# Nanobody contacts on a Sphingobacteriaceae helix-turn-helix protein

This site asks a binder to cover nonpolar surface that lies among charged groups. On the target, a helix-turn-helix protein from Sphingobacteriaceae (possibly a single domain of it), one helix presents leucine, valine and tyrosine between arginines and lysines, while nearby loops carry both acidic and basic side chains. Any polar group that the nanobody shields from water needs a new partner. All structures and outcomes here come from a predictive model rather than measurement, so real binding may differ.

Target sequence: MNETYRKEMQRIALRIRKVREYKNFSQEYLATKIGISQNAYSKIELGYSKITLDRLFHIAKLLDVDTYELLASKRH

Starting nanobody: QVQLVESGGGLVQAGGSLKVSCAASGRSIRNFILAWFRQAPGKEREFVSGIFNASSTKYADSVKGRFTISRDNTKNTVSLQMDSLKPEDTAVYYCAARNLLDLGDGRFGDFDYWGQGTQVTVSS

Computed backbone of the complex, before any changes:
Amino acid sequence: MNETYRKEMQRIALRIRKVREYKNFSQEYLATKIGISQNAYSKIELGYSKITLDRLFHIAKLLDVDTYELLASKRH
Amino acid sequence: QVQLVESGGGLVQAGGSLKVSCAASGRSIRNFILAWFRQAPGKEREFVSGIFNASSTKYADSVKGRFTISRDNTKNTVSLQMDSLKPEDTAVYYCAARNLLDLGDGRFGDFDYWGQGTQVTVSS
Repeated sequence: MNETYRKEMQRIALRIRKVREYKNFSQEYLATKIGISQNAYSKIELGYSKITLDRLFHIAKLLDVDTYELLASKRH
Repeated sequence: QVQLVESGGGLVQAGGSLKVSCAASGRSIRNFILAWFRQAPGKEREFVSGIFNASSTKYADSVKGRFTISRDNTKNTVSLQMDSLKPEDTAVYYCAARNLLDLGDGRFGDFDYWGQGTQVTVSS
């Protein structure tokens, strides 16, 4: 995998984690809401597993954050 | 991309109350860390109060029990209710914000956006 794409996926995962922590949601709570195990959710936040677009949209909605802000490489 | 404008400052007698507000424009502040700072003449800017997550607010020891920070994401504002005001509270009050999703730009200072300030003067 290209080093650039690996870094981008890790950034998205970190943003998801920071917003979840900011909202005081547990990993278990979000995992339950999206219908996966906590372990599977944890791998998403660590960048160990791929995220489908459907799942990304669902997480963004639950966290009340714009999906485009999660994906952005740089803010203006 | 976020502009912050403070309002509500003025002159108030010691023991009185005042509410300062900070209006944000450009984008929603719902996922921002928000804070109030103040600076009296000849002194360094100091932290007053902040909202650092959904359920956690912090206050400087000098204002605990007298000041209450709040936010209204619908109006895109953050406010500071100041009760039992003292002459020592006289300062310019600044609203500050940091986008939580900005992972790489906070190397110096915790806040990227600042208002121009509103003067609060407490007479004895």

At the start, the binder's CDR3 lies along the target helix from L14 to Y22 and reaches R75. CDR1 meets target Y22, K23, D64 and E69, CDR2 sits beside Y22 to N24, and binder framework residue R71 hydrogen-bonds to Y22. Each design is made from, and compared with, the best so far, called the working design.

## Charged contacts and the helix face

R27→F/N53→D is predicted to be very harmful. In the working design, binder R27 in CDR1 forms a salt bridge with target E69, and N53 in CDR2 rests against target Y22. The model cannot place the variant reliably. Losing the ion pair and setting a carboxylate beside an aromatic ring are both plausible costs, but they cannot be separated here.

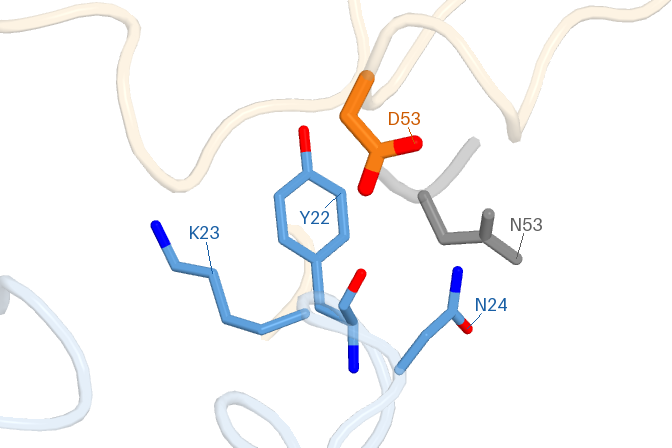
N53→D near target Y22, K23 and N24, with the variant laid onto the earlier design's pose, the old side chain in gray, the new one in orange and target residues in blue. Here and below, any dashes link polar atoms that lie close in one sampled model; the text follows the consensus of the predictions, so the two can differ.

D102→P, in CDR3, is predicted to diminish binding. The aspartate lies against target R75 and pairs with its charge, whereas the proline design has no dependable binding geometry. Proline removes the charge, but it also restricts the backbone and lacks an amide hydrogen, so the cause may be loop shape.

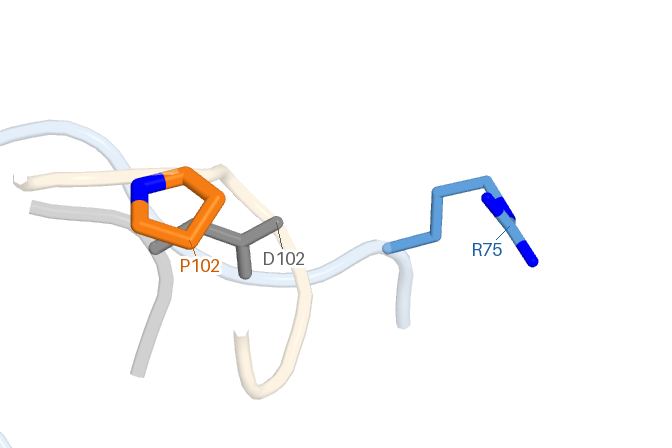
D102→P beside target R75.

R27→S/L100→N gives a poorer predicted binder. It removes the salt bridge to target E69 and replaces the CDR3 leucine that covers target K18, V19 and Y22. The new contacts are uncertain. A polar amide probably suits that largely nonpolar patch poorly, although either substitution could be responsible.

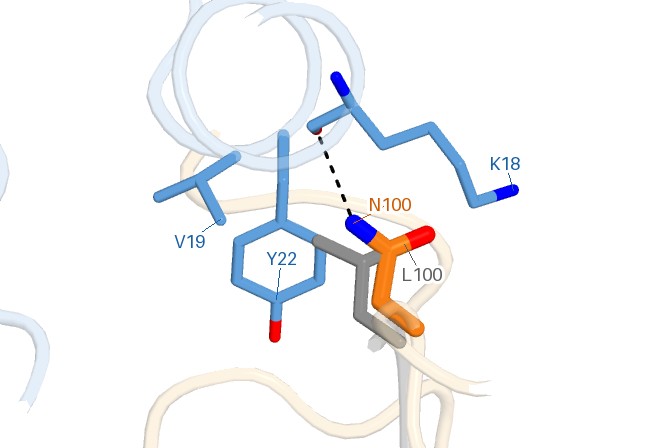
L100→N with target K18, V19 and Y22.

With S55→R/L103→V, the nanobody is less likely to bind, by the model. Binder S55 in CDR2 hydrogen-bonds to target N24, and L103 in CDR3 lies across target L14, R15 and K18. No trustworthy arrangement emerges for the variant. Valine may fall short of the helix, or arginine may be unwelcome near target K23.

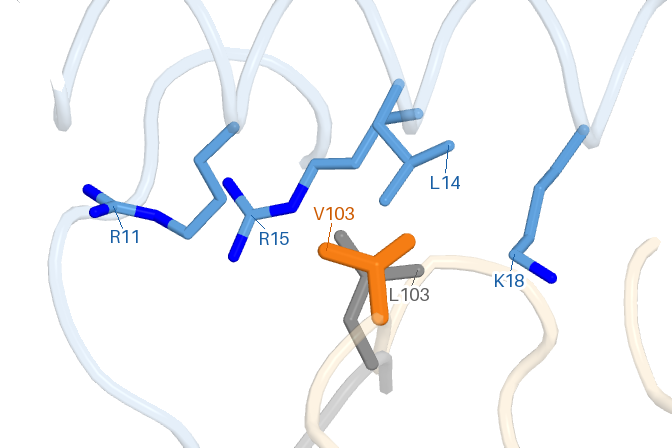
L103→V with target R11, L14, R15 and K18.

R30→S, in CDR1, is predicted to be harmful. The arginine lies against target D64, pairing with its carboxylate and hydrogen-bonding to its backbone. The model leaves the variant's placement unresolved, but a short, neutral serine is unlikely to replace that hold on the acidic loop.

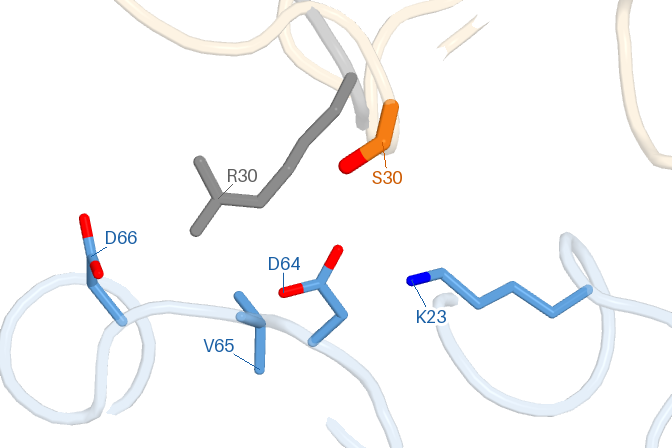
R30→S near target K23, D64, V65 and D66.

L100→V is predicted to boost binding, and this becomes the working design. Valine touches target K18, V19 and Y22 just as leucine does, so the contacts do not explain the gain. A compact, β-branched side chain may fit more easily or steady CDR3 while keeping the contact nonpolar.

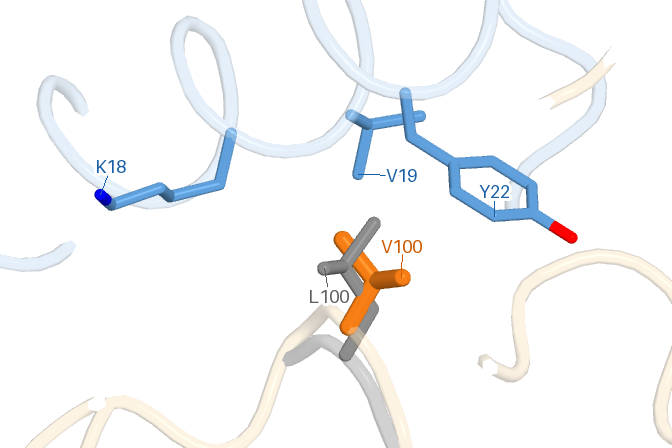
L100→V against target K18, V19 and Y22.

D102→N is predicted to be harmless but brings no gain, and it is not kept. Asparagine gives up the salt bridge yet stays against target R75, and it also meets H76, hydrogen-bonding to its backbone. Elsewhere, binder N99 reaches H76, binder R98 comes near the like charge of R75, and V100 loses target K18. The negative charge at 102 therefore looks replaceable, which suggests that proline's cost comes from its backbone or its lack of a polar side chain.

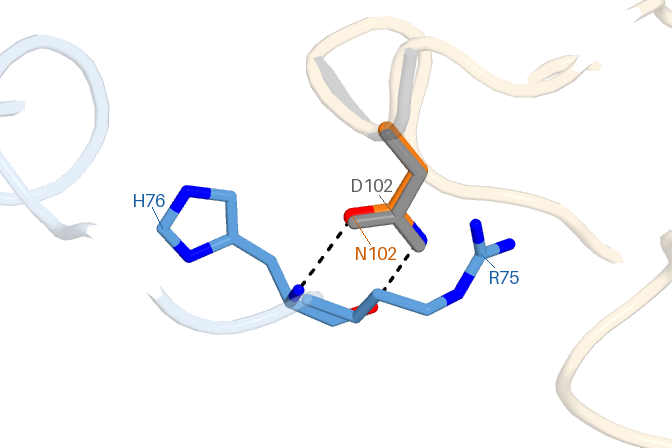
D102→N with target R75 and H76.

## Around target Y22 and the neighboring loops

N53→S/N99→S is a better predicted binder, and both substitutions join the working design. Serine at 53 keeps the contact with target Y22. In CDR3, N99 only grazes target E69, and S99 has no lasting contact with the target. Smaller side chains may ease the fit of either loop, but the contacts show no clear cause and neither substitution can take the credit alone.

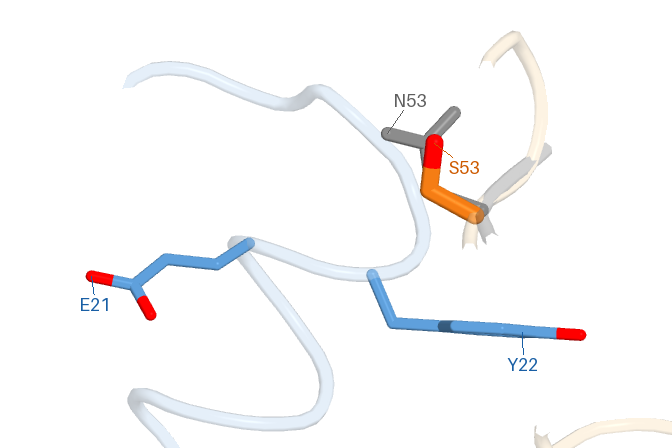
N53→S beside target E21 and Y22.

N31→F/I33→Y, both in CDR1, is predicted to diminish binding sharply. Binder N31 hydrogen-bonds to target K23 and the backbone of D64, while I33 just brushes Y22. The model finds no convincing complex for the variant. Phenylalanine cannot make those hydrogen bonds, and the added rings may also crowd the interface.

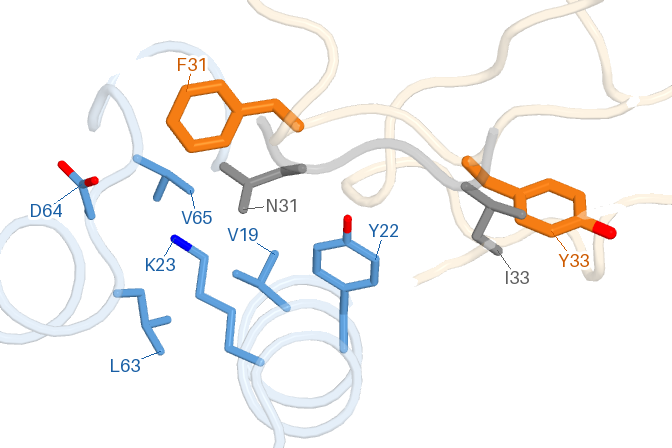
N31→F/I33→Y among target V19, Y22, K23, L63, D64 and V65.

S55→A leaves predicted binding about the same, so the working design retains serine. The hydrogen bond to target N24 gives way to simple packing against that residue. This bond appears to be worth little, perhaps because water can satisfy the same groups.

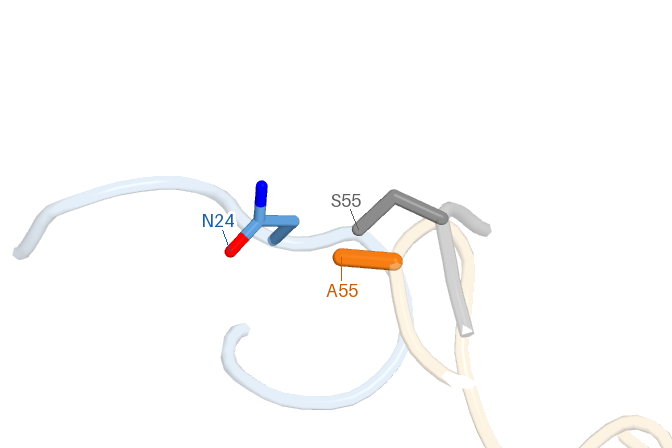
S55→A beside target N24.

R30→L/L101→Y makes the nanobody much less likely to bind, by the model. In the working design, R30 pairs with target D64 and D66. L101, in CDR3, nestles among target R15, V19, V65, E69 and L70, with its backbone hydrogen-bonded to R15. The variant's position is too uncertain to read contacts from. Losing the arginine is a likely cost, as with R30→S, and tyrosine may be too large for the leucine's space, though its share is unknown.

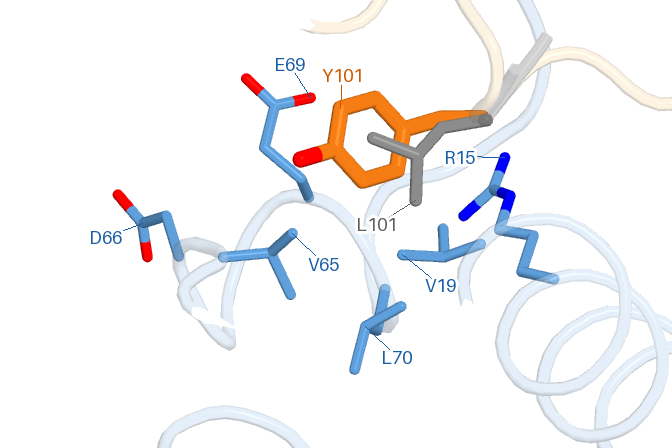
L101→Y among target R15, V19, V65, D66, E69 and L70.

## The target's basic tail

G104→R, in CDR3, is predicted to be helpful and is carried forward. Glycine makes no persistent target contact. The arginine sits near target R75, which alone should be repulsive, but binder D112 gains a salt bridge to that same residue. The benefit may be indirect, with the replacement of a flexible glycine favoring a loop shape that brings D112 to the tail.

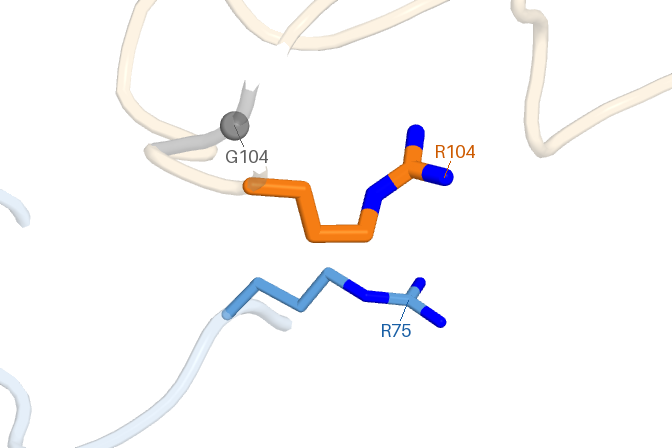
G104→R near target R75.

## Between target V19 and the acidic loop

N31→T yields a far poorer predicted binder. Threonine touches target V19 but makes neither of asparagine's hydrogen bonds, to K23 or to the D64 backbone. Binder L101 also loses target V65, and the bridge from D112 to target R75 disappears. Since even a small polar replacement fares badly, the reach and geometry of the amide seem to matter, which also fits the earlier design containing F31.

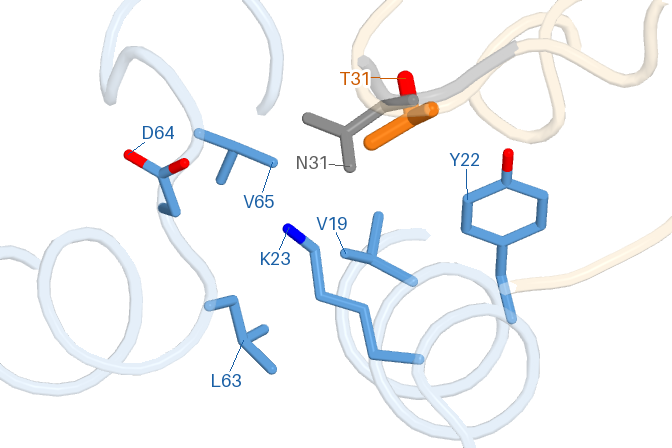
N31→T among target V19, Y22, K23, L63, D64 and V65.

N31→T/L101→I is predicted to be strongly harmful. T31 again trades its hydrogen bonds for contact with target V19. Isoleucine keeps the backbone bond to target R15 and the packing against R15, V19 and E69, but not V65. Binder R27 loses its bridge to E69, L103 leaves target R11, and R104 moves away from R75. N31→T is already very costly alone, so this design says little about isoleucine.

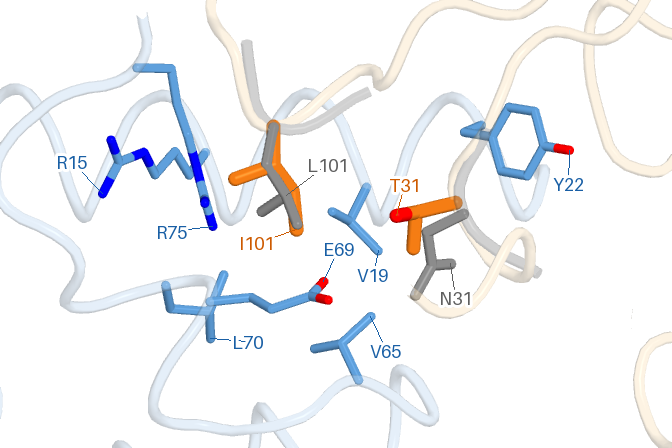
N31→T/L101→I with target R15, V19, Y22, V65, E69, L70 and R75.

## The CDR2 edge

F52→L is predicted to be neutral and is not adopted. Both side chains make only glancing contact with target Y22, so the aromatic ring probably contributes little to the interface.

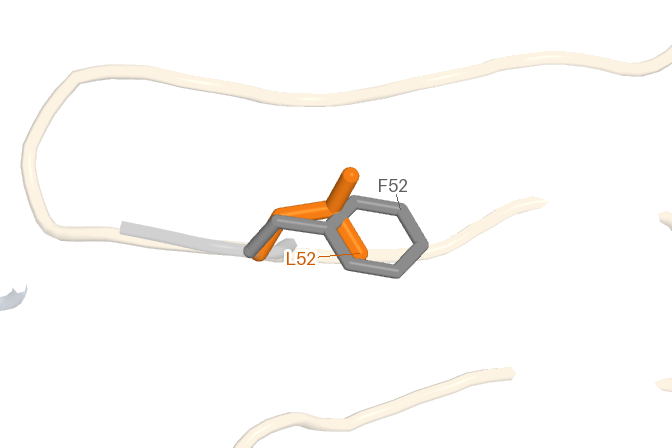
F52→L, with no target residue close enough to be drawn.

A54→L is about as likely to bind as the working design, by the model, and alanine stays. Both residues form a backbone-to-backbone hydrogen bond with target Y22 and lie against K23. Leucine adds packing on Y22 without evident benefit, suggesting that this position works mainly through its backbone.

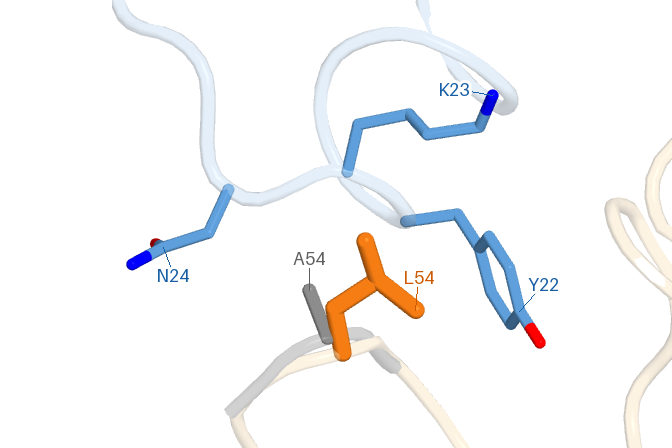
A54→L with target Y22, K23 and N24.

## The interface as a whole

The best design overall carries N53→S/N99→S/L100→V/G104→R. It is a far better predicted binder than the starting nanobody, and the model is moderately confident of its interface.

Final sequence: QVQLVESGGGLVQAGGSLKVSCAASGRSIRNFILAWFRQAPGKEREFVSGIFSASSTKYADSVKGRFTISRDNTKNTVSLQMDSLKPEDTAVYYCAARSVLDLRDGRFGDFDYWGQGTQVTVSS

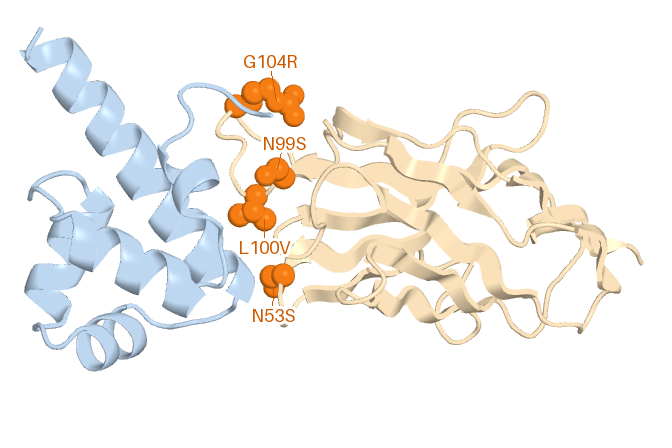
The whole final complex, with the target in pale blue, the binder in pale orange and the side chains that differ from the start as orange spheres.

The predictions favor a binder that meets the target's acidic loop with specific polar groups. The clearest cases are asparagine at 31, linking target K23 to the D64 backbone, and arginine at 30, pairing with D64 and D66. Along the helix they favor aliphatic CDR3 side chains, with valine preferred to leucine at 100. Binder L101 and L103, and R27 opposite target E69, look worth keeping, although they are changed only in paired substitutions. Target Y22 is held by V100, S53, R71 and the backbones of F32 and A54.

At the target's tail, the predictions accept aspartate or asparagine at binder position 102 and prefer arginine to glycine at 104, possibly because it helps D112 reach R75. Binder positions 52, 54 and 55 tolerate the nonpolar substitutions tried, without gain. The predictions argue against replacing N31 or R30 and against proline at 102. Less certainly, they disfavor a polar residue at 100, an acid at 53, and bulky aromatics at 31, 33 or 101.